# A minibinder on the strands of a Bacteroides immunoglobulin-like protein

The binder covered a patch of β-strands and adjoining loops where leucine and isoleucine side chains lay among charged residues. This surface belonged to an immunoglobulin-like domain-containing protein from Bacteroides, and the sequence used may represent a single domain of it.

Target sequence: MKLILSVILCMLLLGCQNNKKNSDIMSYPNDTTARKEQQIQQKKEEVTMITLRDEYHLPLSKIEVRITNHSNMDILTGVGYYIEYFTDNEWTRVPLNYAFVEIAIIVLPDSSEDYIIDLQANKHDYKKGLYRVVKRIKAGNKEVFLKAQFKIS

Starting minibinder, 85 residues: DEEIVDVELDDPDIDEEEGEARYDLSYRTRSGRRARLNIPVPTDYLDDDDDTYELTLLARMKDGRKYRFTLTLSRSGAEVELEEI

Backbone model:
């Protein structure tokens, strides 16, 4: 059984929050970068994630997200996710026990999948405020961190 | 018709420098649609040449069919079992 090792590895990967500064690749203009940015324009149709509701009310134990694959390739949605809380003008990770099983979901081109996100409300006292779900996916060799905001009122 | 009628899972391409074993999964539907998906697995999960690692993939097809791919992966080979669920 290597599930415990996978959990530790996933938590290390999730602890490395790659902020949205991925736009740095697109913001560094040189001749090669400019030409790759033109090819990357097709990727604006890539993958999105939203919560099924903008607003939720306590008590709350689970939310749903929808991942939509706008690309022309199958994608893999990894098993991991984490929750962030917006406070003091920054996103802070909600401290949960993030354990993930060895299951992945294939999302076909032009298809959507709904995913239940367990907030683990018995382990964290959620307060009213702004939150987001962060989820890692893979499209070919490319790793993308999808983010979907929701409010608890 | 999105019934899957053919599935192949290739032997891995092992990248020791990046610590990754990469498997190509391909399937074809009755309507003739083909898909290919590259599945990376950390080589840490494949410590022993005889060890196998099981990975489950779930897919919902556009016609509502649902499939489970059960992959049994090793450094020397790969097997796939397909089940409609």
């Amino acid at each position: 059984m290597k599930l415990i090792l996978s959990v530790i590895l996933c938590m290390l990967l999730l602890g490395c929050q790659n902020n949205k500064k991925n736009s740095d690749i697109m913001s560094y203009p040189n001749d090669t970068t400019a030409r790759k940015e033109q090819q990357i324009q097709q990727k604006k149709e890539e993958v999105t994630m939203i919560t099924l509701r903008d607003e939720y009310h306590l008590p709350l134990s689970k939310i749903e997200v929808r991942i939509t694959n706008h690309s022309n390739m199958d994608i893999l949605t990894g098993v991991g996710y984490y929750i962030e809380y917006f406070t003091d003008n920054e996103w802070t990770r909600v401290p949960l026990n993030y354990a993930f099983v060895e299951i992945a979901i294939i999302v076909l081109p032009d298809s959507s999948e709904d995913y239940i996100i367990d907030l683990q409300a018995n382990k964290h006292d959620y307060k009213k405020g702004l939150y987001r779900v962060v989820k890692r996916i893979k499209a070919g060799n490319k790793e993308v961190f999808l983010k979907a905001q929701f409010k608890i009122s | 018709d999105e019934e899957i009628v053919d599935v192949e899972l290739d032997d891995p391409d092992i990248d020791e420098e990046e610590g990754e074993a990469r498997y190509d999964l391909s399937y074809r539907t009755r309507s003739g649609r083909r898909a290919r998906l590259n599945i990376p697995v950390p080589t840490d999960y494949l410590d022993d040449d005889d060890d196998t690692y099981e990975l489950t993939l779930l897919a919902r097809m556009k016609d509502g069919r649902k499939y489970r791919f059960t992959l049994t992966l090793s450094r020397s080979g790969a097997e796939v079992e397909l089940e409609e669920i």

The binder's fifth strand paired with the target through backbone hydrogen bonds, from its Thr56 and Leu58 to target Glu102, Ala104 and Ile106. Nonpolar binder side chains gathered around target Leu76, Ile106 and Leu108, while polar ones met target Asp74 and Glu113.

All structures and effects described here were computed, and none was measured. Each step made one mutation in the working design, meaning the best design up to that point.

## Step 1: L57F

Binder Leu57, on the fifth strand, rested against target Ala104 and Ile106. With phenylalanine there, the design was predicted to bind far worse. No reliable complex emerged, but the larger ring may have crowded the paired strands.

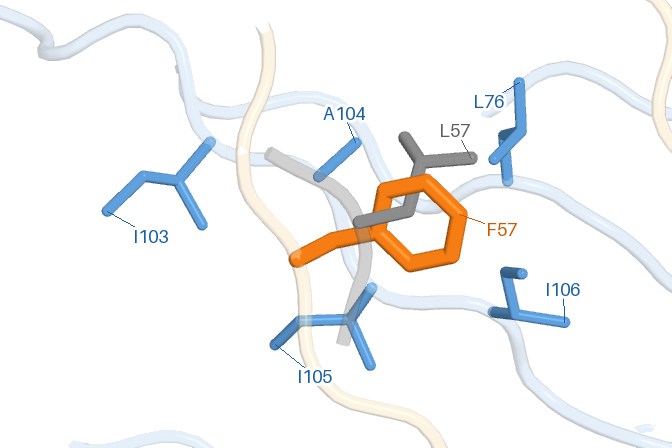
L57F, with the old side chain in gray, the new one in orange, and target Leu76 and Ile103 to Ile106 in blue. Only one of the repeated predictions is pictured each time, with dashes for its possible hydrogen bonds; a bond that most other predictions lack is treated as absent in the text.

## Step 2: R60M

Arg60, on the same binder strand, formed a salt bridge with target Glu113. Predicted affinity decreased when methionine replaced it. The binder shifted, with Met60 only grazing target Leu108 and Leu58 gaining contact with target Ile105. The added packing apparently did not compensate for depriving Glu113 of a polar partner.

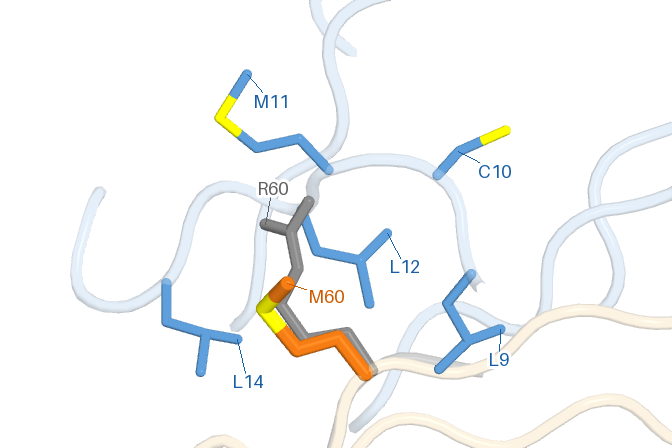
R60M, with the old binder laid onto the new pose near target Leu9, Cys10, Met11, Leu12 and Leu14.

## Step 3: L37Y

On the binder's fourth strand, Leu37 lay against target Asp74, Leu76 and Ile106. The tyrosine variant was predicted to bind worse. Tyr37 still touched Asp74 and Ile106 and added a hydrogen bond to Asp74, but it lost Leu76. As the binder moved, its Tyr27 lost a hydrogen bond to Asp74 and its Phe69 left Ile106. Accommodating the ring probably cost more than the new bond returned.

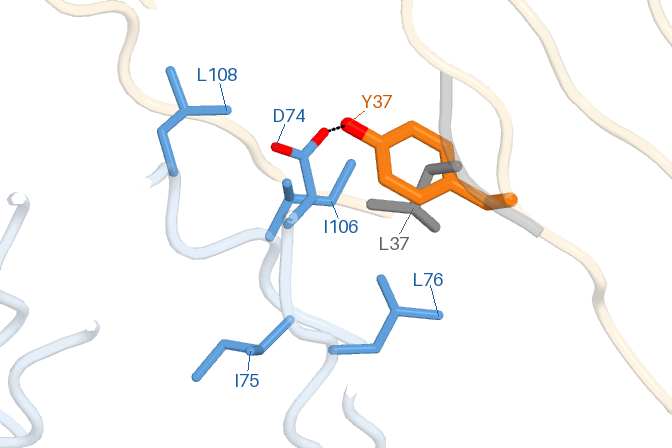
L37Y among target Asp74, Ile75, Leu76, Ile106 and Leu108.

## Step 4: I39Q

Binder Ile39, further along the fourth strand, contacted target Leu76. Glutamine caused a large decrease in predicted affinity. The binder could not be placed with confidence, perhaps because a polar amide was a poor neighbour for the target leucine.

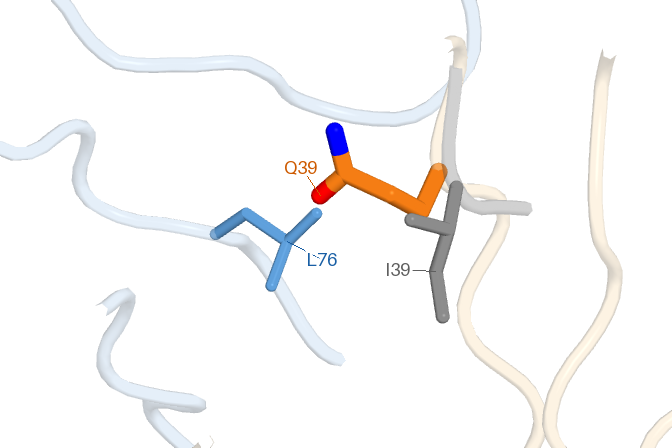
I39Q beside target Leu76.

## Step 5: R33Q

Arg33, also on the binder's fourth strand, only brushed target Leu108. With glutamine in its place, the design was predicted to bind far worse and had no dependable bound arrangement. So slight a contact did not explain the loss, although arginine's charge or reach may have mattered.

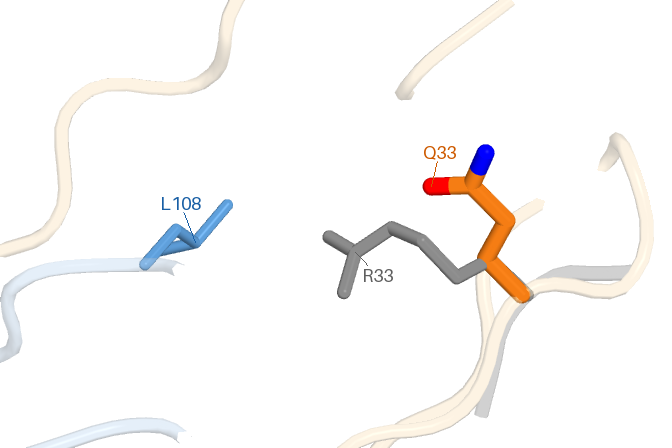
R33Q near target Leu108.

## Step 6: K62A

Lys62, in a binder loop, leaned on target Leu108 and hydrogen-bonded to the backbone of target Pro109. Trimming it to alanine left predicted affinity about the same, and the working design kept lysine. Ala62 scarcely reached Leu108, but the binder shifted and its Arg60 gained a hydrogen bond to the backbone of target Ser112. The lysine contacts were presumably either dispensable or offset by this bond.

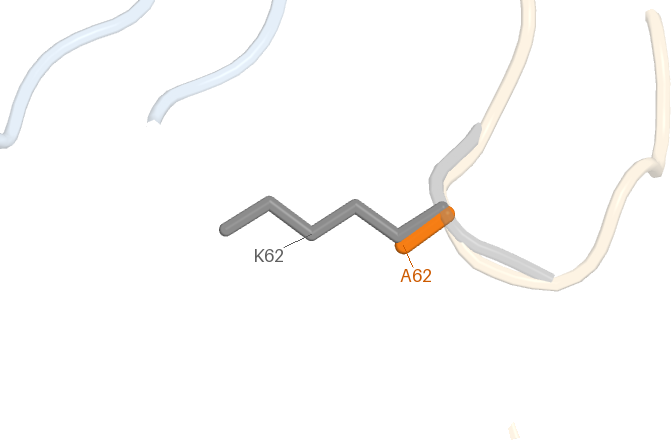
K62A, with no target residue close enough to be drawn.

## Step 7: R33V

Binder Arg33, at the fringe of target Leu108, was next changed to valine. Predicted affinity decreased sharply, and the binder's placement became uncertain. Valine generally suits β-strands, so strand preference seemed insufficient to replace what arginine supplied.

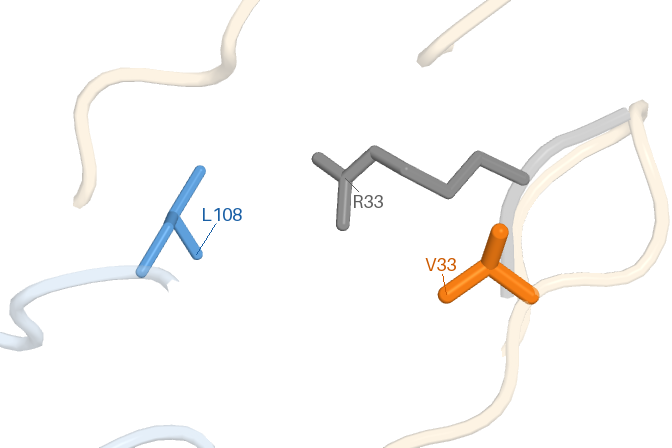
R33V shown with target Leu108.

## Step 8: R33N

Asparagine then replaced binder Arg33 and its glancing contact with target Leu108. This variant was predicted to bind much worse. Asn33 made no consistent contact in the shifted complex, although binder Arg60 gained a hydrogen bond to the backbone of target Ser112. A short, neutral amide appeared to be no substitute for a long, charged side chain.

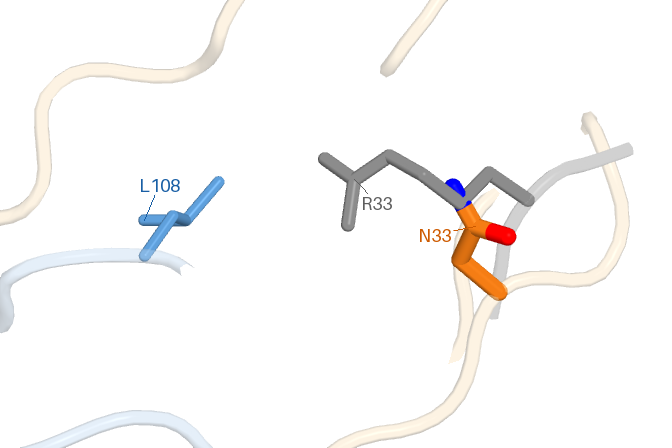
R33N and target Leu108.

## Step 9: Y27S

Tyr27, on the binder's third strand, hydrogen-bonded to target Asp74. Mutation to serine brought a steep decrease in predicted affinity and left no convincing complex. Serine also carries a hydroxyl, but probably held it too close to the backbone to reach the aspartate.

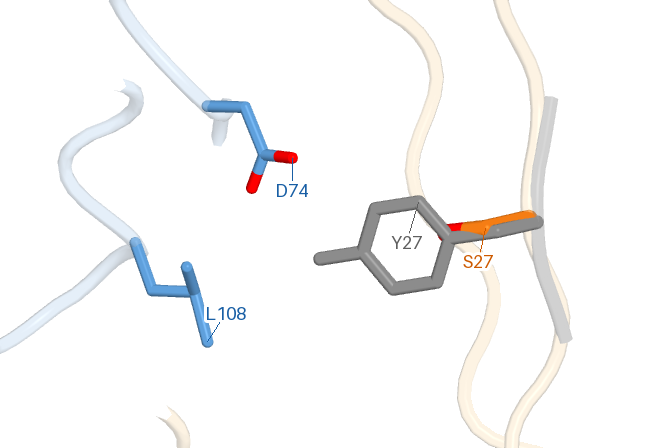
Y27S with target Asp74 and Leu108.

## Step 10: A35Y

Binder Ala35, on the fourth strand, lay just within reach of target Asp74. With tyrosine there, the design was predicted to bind far worse. No bound position could be trusted, and the likeliest explanation was a lack of room for the ring.

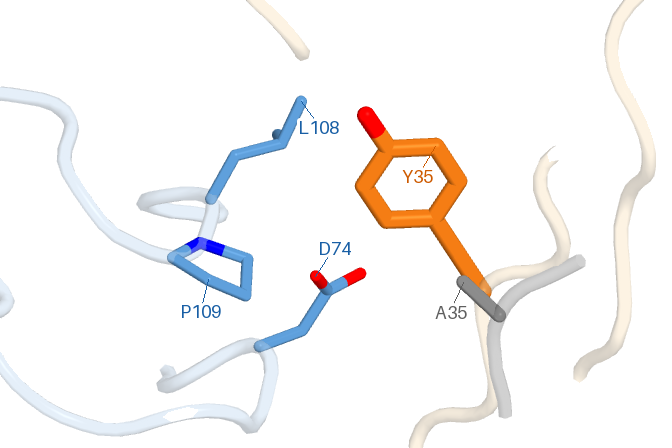
A35Y near target Asp74, Leu108 and Pro109.

## Step 11: R33S

Serine was substituted for binder Arg33, which had skimmed target Leu108. A large decrease in predicted affinity followed, with no well-defined complex. Like the amides, a small hydroxyl side chain offered polarity without charge or length, which seemed not to be enough.

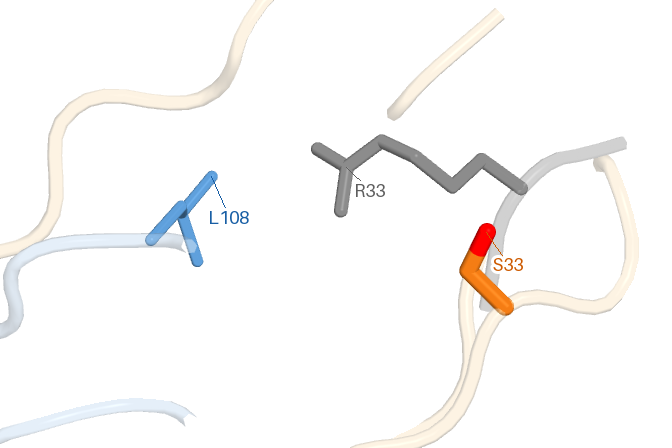
R33S alongside target Leu108.

## Step 12: R60H

Histidine replaced binder Arg60, the salt-bridge partner of target Glu113. Predicted affinity was essentially unchanged, and arginine stayed in the working design. His60 hydrogen-bonded to Glu113 and lay against it, while the repositioned binder gained a backbone hydrogen bond between its Asp44 and target Lys2. Taken with the methionine result, this suggested that a polar link to Glu113 mattered but need not be a salt bridge.

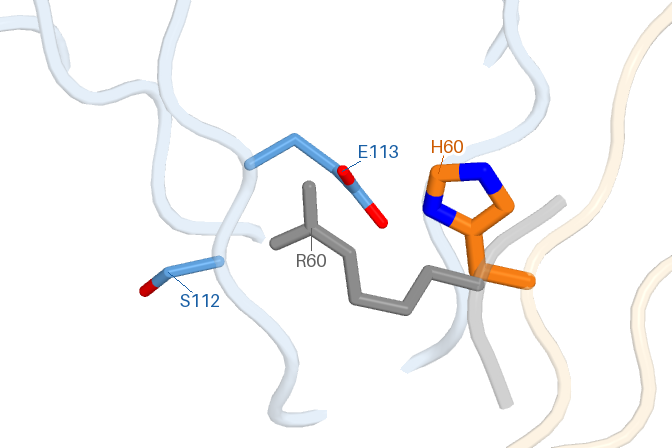
R60H beside target Ser112 and Glu113.

## Step 13: R33I

Binder Arg33, in marginal contact with target Leu108, was changed to isoleucine. The variant was predicted to bind worse, though the loss was smaller than with the other replacements here. Ile33 had no stable target contact. The binder moved, bringing its Tyr45 and Tyr53 against target Ile4 and its Arg60 into a hydrogen bond with the backbone of target Ser112. These gains may have softened the loss of arginine.

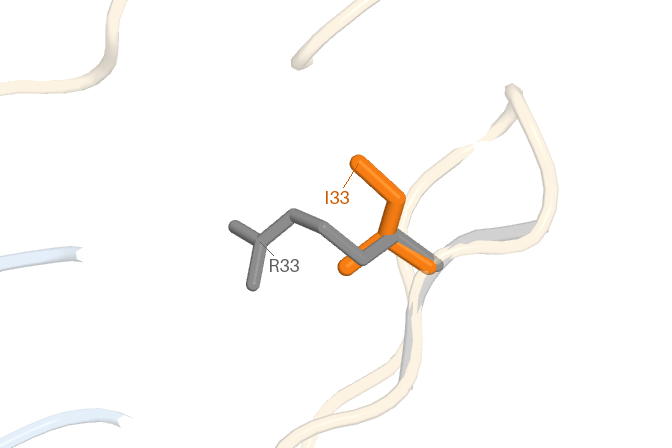
R33I, with no target residue near enough to appear.

## Step 14: S26T

Ser26, on the binder's third strand, had no persistent contact with the target. Threonine increased predicted affinity, and this variant replaced the starting sequence as the working design. Thr26 did not engage the target either, but binder Tyr27 now packed against target Asp74, and binder Leu58 against target Ile105. The effect was probably indirect, with the β-branched threonine steadying the binder's sheet.

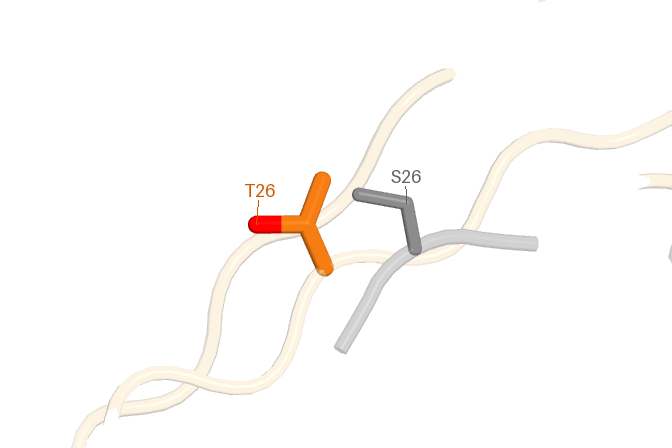
S26T, with no target residue within drawing distance.

## Step 15: F69D

Phe69, on the sixth strand of the new working design, rested on target Ile106. Aspartate decreased predicted affinity greatly, and no credible complex was obtained. The mutation removed a broad nonpolar surface and probably put a charge where it could not stay hydrated.

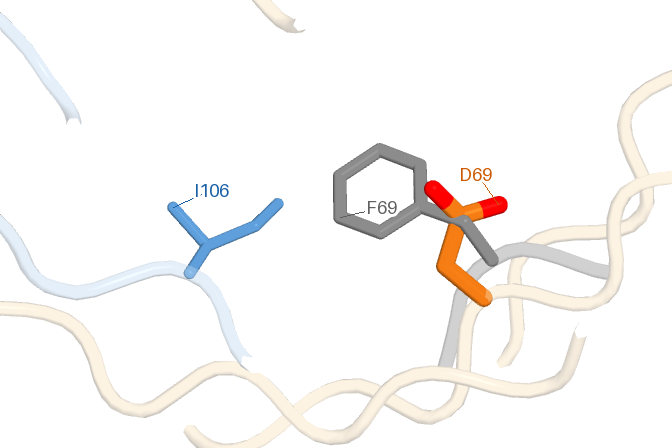
F69D next to target Ile106.

## Step 16: L37K

Binder Leu37 now contacted target Asp74, Ile75 and Ile106. The lysine variant was predicted to bind far worse, and its position on the target was unresolved. Any attraction to Asp74 was apparently outweighed by the cost of a charge beside the isoleucines. As with tyrosine, the result pointed to a need for leucine's compact, nonpolar shape.

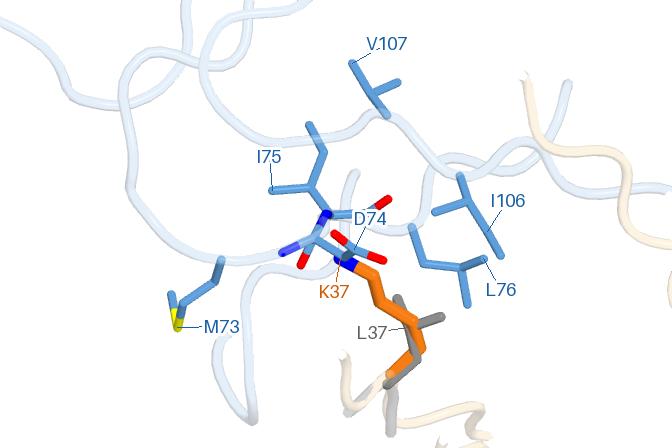
L37K among target Met73 to Leu76, Ile106 and Val107.

## Step 17: K66T

Lys66, on the binder's sixth strand, made no regular contact with the target. Predicted affinity decreased steeply with threonine, and no reliable bound structure was found. The interface contacts did not explain this result.

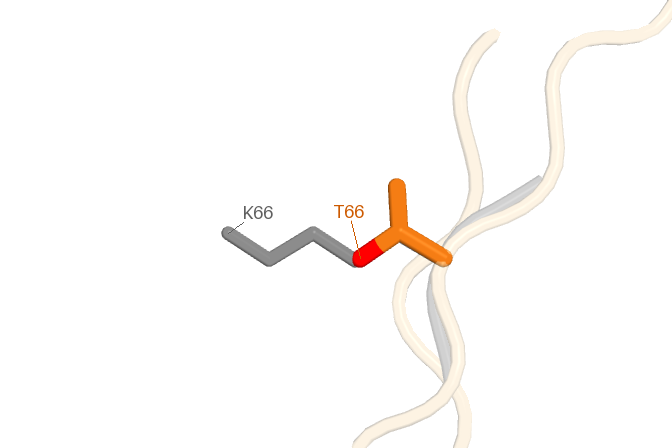
K66T, with no target residue close enough to show.

## Step 18: A35S

In the working design, binder Ala35 now sat against target Asp74. With serine there, the design was predicted to bind better, and the mutation was kept. Ser35 preserved the packing and added a hydrogen bond to Asp74. Unlike tyrosine, serine presumably offered the carboxylate a hydroxyl while still fitting the available space.

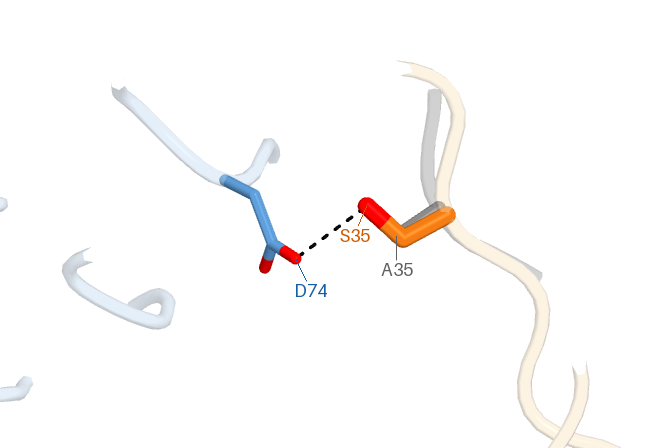
A35S beside target Asp74.

## The final design: S26T and A35S

The best design overall carried S26T and A35S. It was predicted to bind far better than the starting design, and its interface was modelled with confidence.

Final sequence: DEEIVDVELDDPDIDEEEGEARYDLTYRTRSGRRSRLNIPVPTDYLDDDDDTYELTLLARMKDGRKYRFTLTLSRSGAEVELEEI

In this complex, target Asp74 accepted hydrogen bonds from binder Tyr27 and Ser35 and formed a salt bridge with binder Arg33. That bridge was not seen at the start, but it offered a possible reason why every neutral replacement of Arg33 had lowered predicted affinity. Elsewhere, binder Asn38 hydrogen-bonded to target Lys138, and binder Leu57 now contacted target Leu76 as well as Ile106.

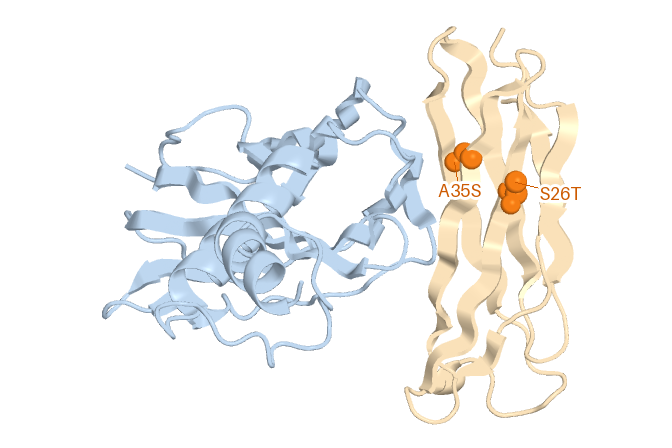
The final complex, with the target in pale blue, the binder in pale orange, and the side chains of binder Thr26 and Ser35 as orange spheres.

## What this target wanted from a binder

The predictions favored a binder strand paired through Thr56 and Leu58 with the target backbone from Glu102 to Ile106, supported by closely fitted nonpolar side chains. Binder Leu37, Leu57, Ala59 and Phe69 surrounded target Ile106, and binder Met61 covered target Leu108. Aromatic rings in place of the leucines at 37 and 57, charges at 37 and 69, and a polar amide in place of Ile39 were all disfavored.

Around this core, the predictions favored polar partners for the target's acidic residues. Target Asp74 was best served by tyrosine at binder position 27, arginine at 33 and a small hydrogen-bond donor, serine, at 35. Target Glu113 was served about equally by arginine or histidine at binder position 60. Changes to avoid were a short side chain at 27, a neutral one at 33, a bulky one at 35 and a nonpolar one at 60, whereas loop position 62 tolerated alanine.

Binder positions without steady target contacts also counted: the predictions favored threonine over serine at 26, and lysine over threonine at 66.